Engineer: Which surface of the target does this nanobody cover? The target is an ArnR1-like winged helix-turn-helix domain-containing protein from a Deltaproteobacteria bacterium.

Target sequence: MGTDIHAARRGLLKFIAKQGGSIPMRELHTHSLVFYQAGHQAFSQIMEGLVADALVAFDEGVFLLTDKGRAALDREEGEER

Starting nanobody: QVQLVESGGGLAKPGGSLRLSCVATGTDISTYSVGWYRQAPGKDRELVAEILGGGLINYADSVKGRFTISRDDAKNAVYLQMSDLKSEDTAVYYCNIFDPDSRSTSILNSHYWGQGTRVTVSS

A model of the two together, with the target as the first chain:
Amino acid sequence: MGTDIHAARRGLLKFIAKQGGSIPMRELHTHSLVFYQAGHQAFSQIMEGLVADALVAFDEGVFLLTDKGRAALDREEGEER
Amino acid sequence: QVQLVESGGGLAKPGGSLRLSCVATGTDISTYSVGWYRQAPGKDRELVAEILGGGLINYADSVKGRFTISRDDAKNAVYLQMSDLKSEDTAVYYCNIFDPDSRSTSILNSHYWGQGTRVTVSS
Repeated sequence: MGTDIHAARRGLLKFIAKQGGSIPMRELHTHSLVFYQAGHQAFSQIMEGLVADALVAFDEGVFLLTDKGRAALDREEGEER
Repeated sequence: QVQLVESGGGLAKPGGSLRLSCVATGTDISTYSVGWYRQAPGKDRELVAEILGGGLINYADSVKGRFTISRDDAKNAVYLQMSDLKSEDTAVYYCNIFDPDSRSTSILNSHYWGQGTRVTVSS
């Protein structure tokens, strides 16, 4: 079973926001596997992409939602409704 | 200083078995997530099997029922028992450990990879 990378990427970004904009890597990785079947490498690739796009920052084992990441989520919510 | 030493690869016939081993030095892997990945020529590296730090085990659909991942924390080791081998299992197999509690500033620095051991399934 392959990981739907686009769904996982959107879901992980939304989940960080739901957690108040900050989440330890251990917790996000567990969530990723449980809800998106993303193993070690898939999780790392997705999160490196979010960091590279400046939607998320990674500092000392914690993921932090950036202002750009919040703006991206707000645009997505408008499109879904 | 963290090193992963893989062994057990080689040539097998279809239907055969191999056991891969990966021994870690330089860190205690008991709290790490551990796994095996493989890469066939011209293809992306793919997950084969993993054990998360909480003990949850995950297998690729293509190997379920044929491969078994295990760990022995006393020996700081990870194993992959491969049975009923098929030609499509031919690849370089990599041991990976992932520290989900890493305090690194780079996600990639939370992973350690072995150099790989080649498995060839052919007559």

Analyst: The surface in question spans helical residues between M25 and V34 and between H40 and V51, the loop joining them, and the strands and turn from F58 to F63. Numbering runs sequentially along each chain, without an antibody scheme. All structures and binding changes here are computed predictions, not observations.

Engineer: Does H to F at position 111, in the binder's CDR3, weaken or strengthen binding?

Analyst: It is predicted to weaken it. Phenylalanine keeps a ring but gives up histidine's hydrogen bonding. Neither this mutant nor the start can be placed reliably on the target, so contacts offer no explanation. The start remains the running best.

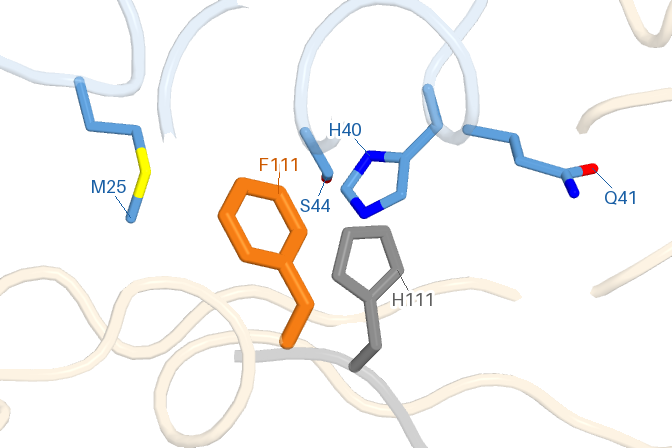
H to F at position 111 with target M25, H40, Q41 and S44; in close-ups, old side chains are gray, new ones orange and target residues blue. Throughout, dashed lines are the polar contacts of just the one model drawn; the description keeps to bonds found in a majority of the models.

Engineer: Is a mutant with E to R at position 50 and D to S at position 101 worth synthesizing for tighter binding?

Analyst: No, it is expected to bind worse. These mutations, in CDR2 and CDR3 respectively, remove two negative charges and add a positive one. The binding geometry stays uncertain, so I can't blame either, and both are dropped.

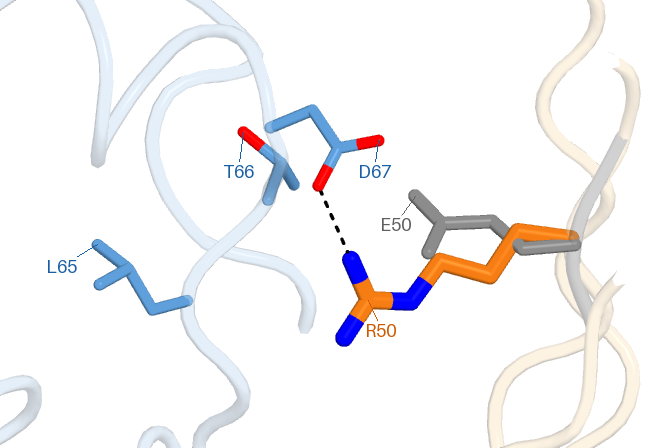
E to R at position 50, with the old binder laid onto the new pose, and target L65, T66 and D67.

Engineer: I'm worried that L to S at position 108 with N to D at position 109 might wreck binding. Should I be?

Analyst: No, predicted binding improves, and this becomes the running best. The nanobody now takes up a well-defined position, with the backbone of its S108 hydrogen bonding to target E48. Its CDR3 neighbour D109 makes no lasting contact. The pair may help the loop adopt a suitable shape, but their contributions can't be separated.

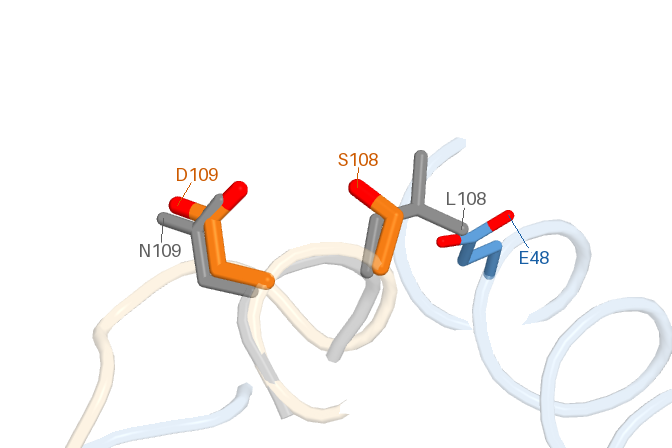
L to S at position 108 and N to D at position 109, with target E48.

Engineer: Could R to N at position 103 boost affinity?

Analyst: No, modelled binding stays about level, so arginine stays. Both residues lie against target E60 from this CDR3 position, which suggests the positive charge adds little in this design.

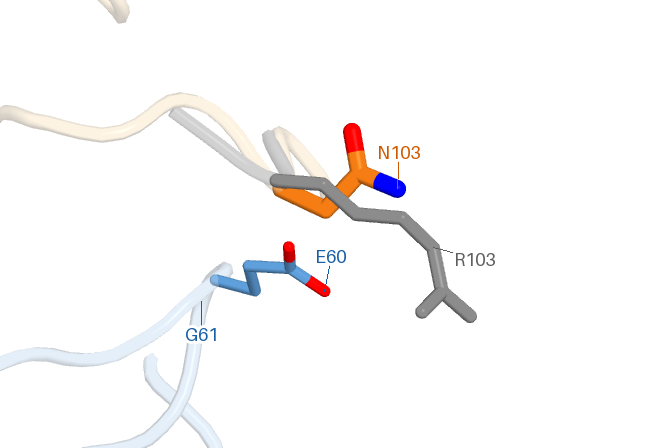
R to N at position 103, with target E60 and G61.

Engineer: Would you expect S to A at position 110 to destabilise the complex?

Analyst: No, the complex is predicted to be more stable, and alanine is carried forward. This CDR3 residue only grazes target M25, with or without its hydroxyl. Elsewhere, binder R103 gains a salt bridge to target E60, so the benefit may come indirectly from how the loop settles.

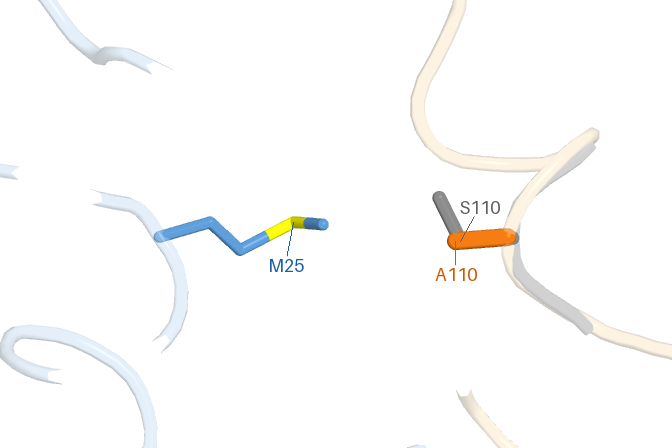
S to A at position 110, with target M25.

Engineer: Does H to G at position 111 weaken or strengthen binding?

Analyst: It weakens predicted binding, so histidine stays. Binder H111 rests against target H40 and S44 and hydrogen bonds to S44. Glycine, with no side chain, keeps none of that. Binder E50 also loses its packing against target G39 and H40 and its hydrogen bond to H40, suggesting that H111 steadies the wider patch.

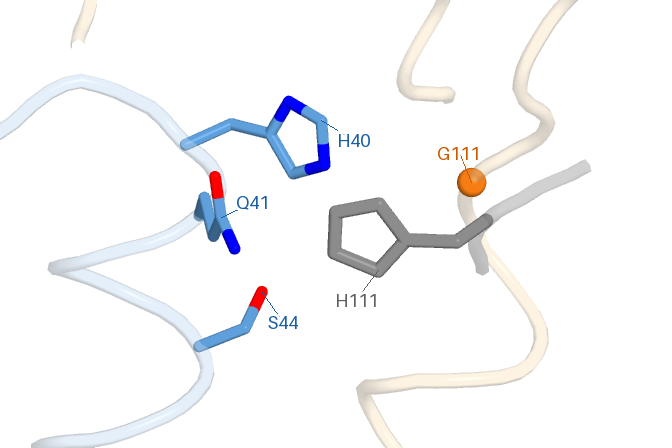
H to G at position 111, with target H40, Q41 and S44.

Engineer: Is P to V at position 100, together with H to G at position 111, worth making?

Analyst: No, it is predicted to bind far worse, and is set aside. In the running best, P100 in CDR3 lies against target R26, their backbones hydrogen bonded, while H111 holds target H40 and S44. The mutant has no dependable placement. Glycine alone already hurts, and valine seems to add to the damage here, perhaps because both mutations loosen the same loop.

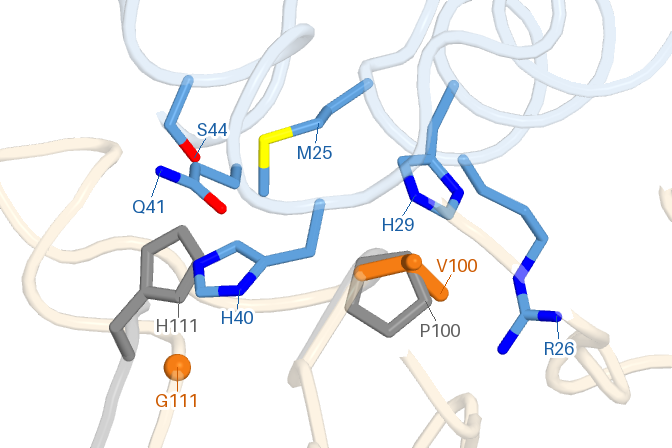
P to V at position 100 and H to G at position 111, with target R26, H29, H40 and S44.

Engineer: Should I worry about L to T at position 52?

Analyst: No, it seems to leave computed binding alone. Leucine, in CDR2, sits against target H29 and L33, which the smaller threonine only brushes. Binder E50 gains a hydrogen bond to target H29, possibly offsetting the lost packing. The running best keeps leucine.

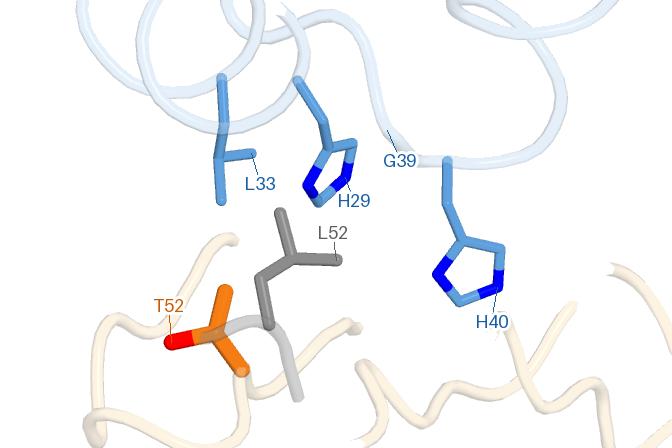
L to T at position 52, with target H29, L33, G39 and H40.

Engineer: Could L to M at position 52 boost affinity?

Analyst: No, predicted affinity is about the same. The longer, flexible methionine keeps the contacts with target H29 and L33 and also reaches T30. Extra nonpolar contact alone apparently buys little here, and the mutation isn't kept.

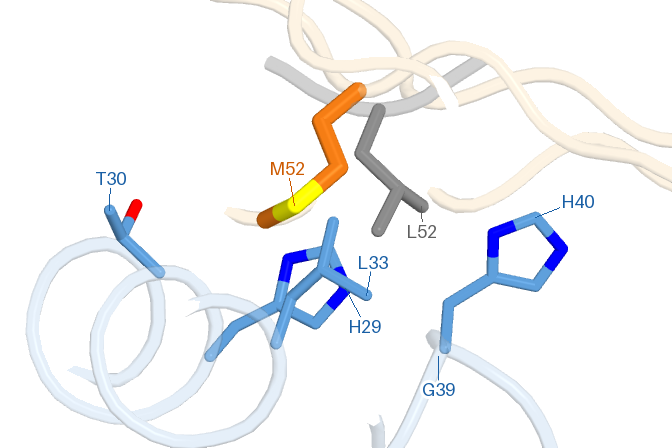
L to M at position 52, with target H29, T30 and L33.

Engineer: Would L to P at position 56 destabilise the complex?

Analyst: No, modelled stability hardly changes. Proline gives up this CDR2 leucine's packing against target L33, and binder T31 loses its backbone hydrogen bond to target R26. The contacts don't show why those losses are tolerated. The running best is unchanged.

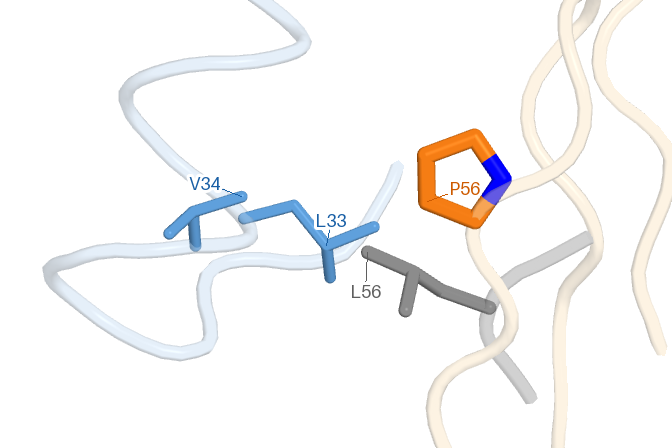
L to P at position 56, with target L33 and V34.

Engineer: Do S to K at position 33 and L to R at position 52 together weaken or strengthen binding?

Analyst: They greatly weaken predicted binding, and neither is kept. Binder S33, in CDR1, fits against target H40, and binder L52 against target H29 and L33. With both replaced, no reliable arrangement emerges. Long, positively charged side chains may crowd this patch or bury unpaired charge, though either mutation could be responsible.

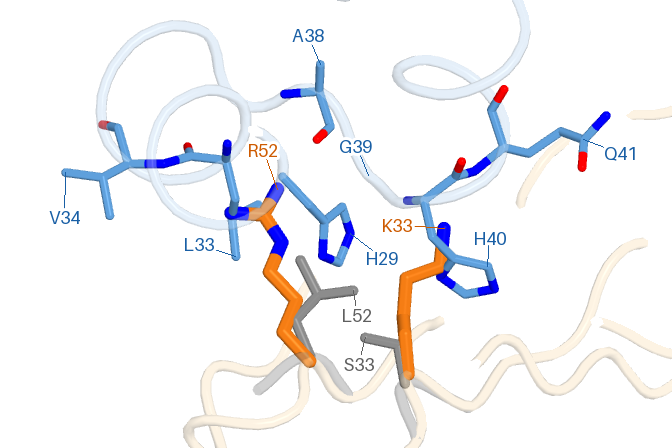
S to K at position 33 and L to R at position 52, laid onto the earlier design's pose, with target H29, L33 and H40.

Engineer: Is F to L at position 98 with I to V at position 107 worth synthesizing?

Analyst: No, expected binding is far worse, so both original CDR3 residues stay. Binder F98 nestles among target M25, H29, H40 and F43, and binder I107 among target S44, M47, E48, F58 and F63. The mutant can't be positioned with confidence. Both replacements are hydrophobic but smaller, so filling the space probably matters at one or both sites.

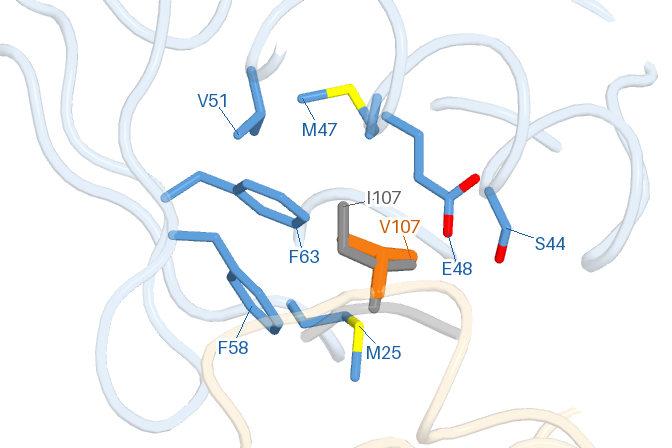
I to V at position 107, with target S44, M47, E48, F58 and F63.

Engineer: Might L to H at position 52 with G to S at position 53 wreck binding?

Analyst: No, the pair is predicted to enhance it and becomes the running best. Histidine keeps leucine's contacts with target H29 and L33, adds T30, and hydrogen bonds to H29. Serine lightly touches target R26, where glycine has no steady contact. Elsewhere, binder D61 gains a hydrogen bond to the backbone of target M1, while binder R103 loses its salt bridge. This mutant alone can't apportion the credit.

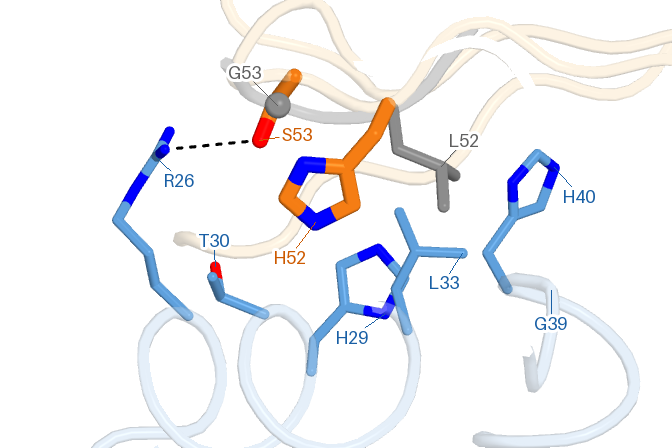
L to H at position 52 and G to S at position 53, with target R26, H29, T30 and L33.

Engineer: Could S to V at position 102 boost affinity?

Analyst: Yes, predicted binding improves, and valine is kept. Serine in CDR3 skims target M25, E60 and G61, and valine also skims F58, so a nonpolar group may suit this edge. Binder Y37 gains packing against target H40 as binder E50 loses it. Binder D101's packing against target R26 and binder D61's bond to target M1 also go, leaving no single clear cause.

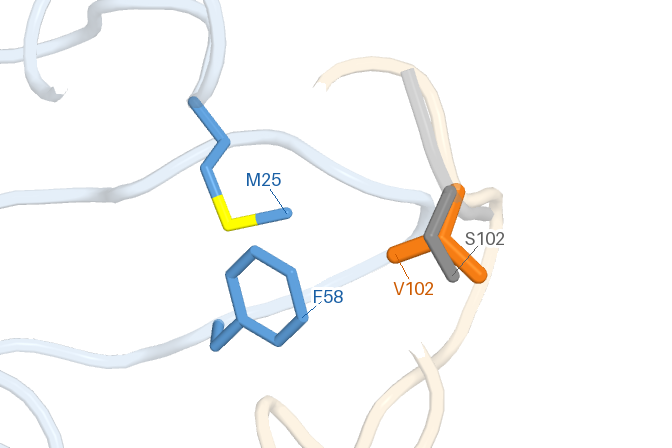
S to V at position 102, with target M25 and F58.

Engineer: Would you expect V to Y at position 34 with S to L at position 104 to destabilise the complex?

Analyst: Yes, the predicted loss is large, and both are dropped. Position 34, in CDR1, still grazes target H40, and position 104, in CDR3, keeps its backbone hydrogen bonds with target E60 and G61. Binder E50 even regains packing against H40. The contacts don't explain the result, though the added bulk might strain the nanobody itself.

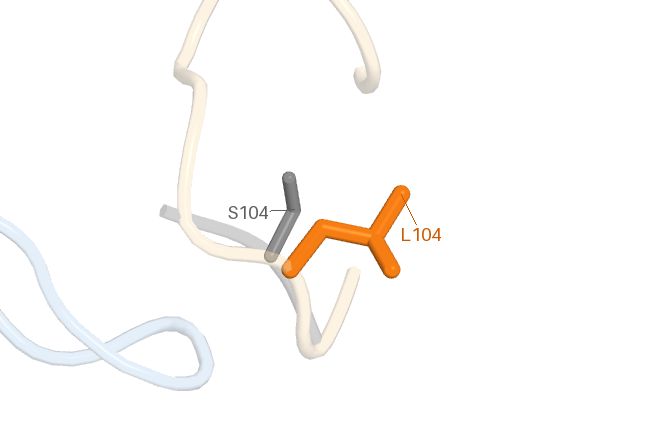
S to L at position 104, with no target residue close enough to be drawn.

Engineer: Does H back to L at position 52 weaken or strengthen binding?

Analyst: It weakens computed binding, so histidine stays. Leucine still meets target H29 and L33 but loses T30 and the hydrogen bond to H29. With binder S53 unchanged, this isolates a benefit from histidine. Since methionine also reaches T30 without a gain, the hydrogen bond is the likelier reason. Binder D61's bond to target M1 returns but evidently doesn't compensate.

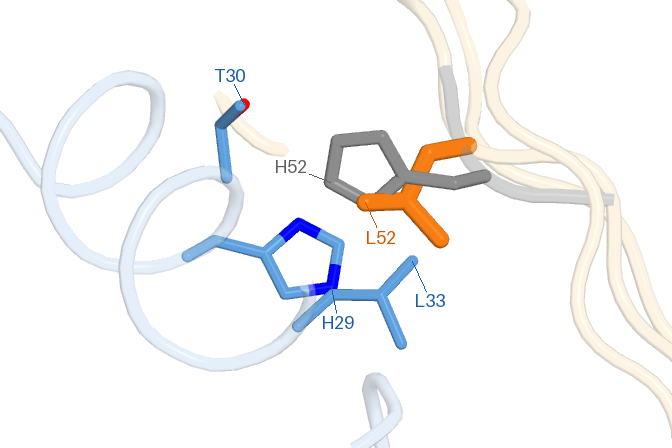
H to L at position 52, with target H29, T30 and L33.

Engineer: Is H to T at position 52 with P to V at position 100 worth synthesizing?

Analyst: Yes, likely so: it is predicted to bind better and becomes the running best. Threonine loses histidine's hydrogen bond and only brushes target H29 and L33. Valine keeps proline's backbone bond and packing with target R26 and adds packing against H29. Around target H40, binder S33 gains a hydrogen bond, E50 regains packing, and Y37 trades packing for a hydrogen bond to the target backbone.

Valine may take over at H29 as the smaller threonine makes room, though neither mutation is isolated here. Valine's earlier poor showing comes alongside glycine at 111, so its effect probably depends on context.

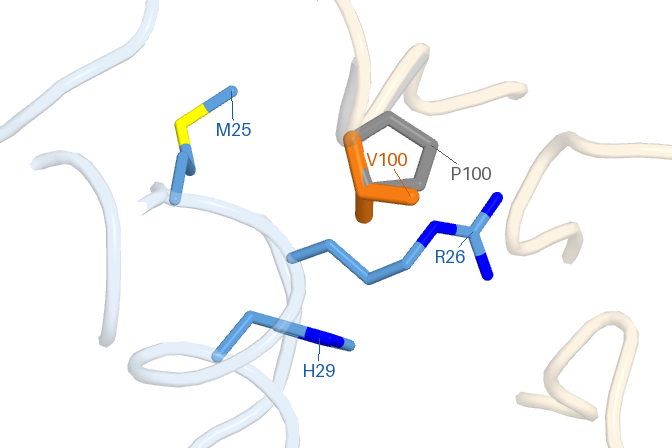
P to V at position 100, with target M25, R26 and H29.

Engineer: Which design is best overall?

Analyst: That last mutant, with a confidently modelled interface and far better predicted binding than the start. It carries T52, S53, V100, V102, S108, D109 and A110.

Final sequence: QVQLVESGGGLAKPGGSLRLSCVATGTDISTYSVGWYRQAPGKDRELVAEITSGGLINYADSVKGRFTISRDDAKNAVYLQMSDLKSEDTAVYYCNIFDVDVRSTSISDAHYWGQGTRVTVSS

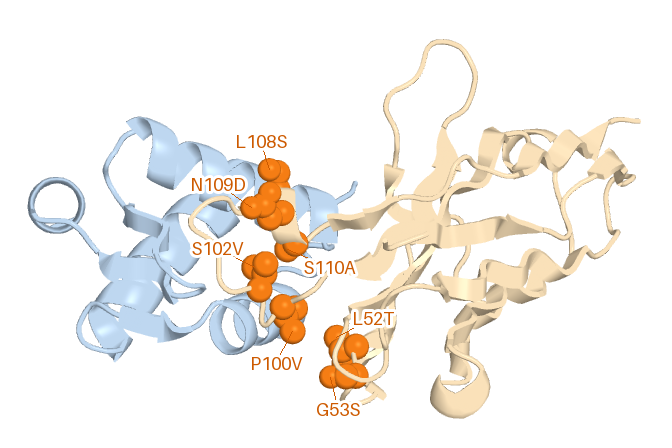
The final complex, with the target pale blue, the binder pale orange and side chains that differ from the start as orange spheres.

Engineer: So what does this target want from a binder?

Analyst: The predictions favor a CDR3 with substantial hydrophobic side chains: F98 against target M25, H29, H40 and F43, and I107 against target M47, F58 and F63. They favor histidine at 111, which both packs against and hydrogen bonds to target S44. The backbones of binder V100 and S104 tie the loop to target R26 and the turn at E60 and G61, while binder D101 and R103 form salt bridges with R26 and E60 respectively. Modest nonpolar residues beat serine at 102 and 110, and S108 with D109 is favored as a pair.

Target H40 draws hydrogen bonds from binder S33, Y37, E50 and N96, so polar partners seem to suit it. Binder position 52 accepts several side chains, with histidine preferred to leucine, and threonine doing best when paired with V100.

The predictions argue against removing the side chain at 111, shrinking 98 and 107 together, placing long positive residues at both 33 and 52, or adding bulk at both 34 and 104.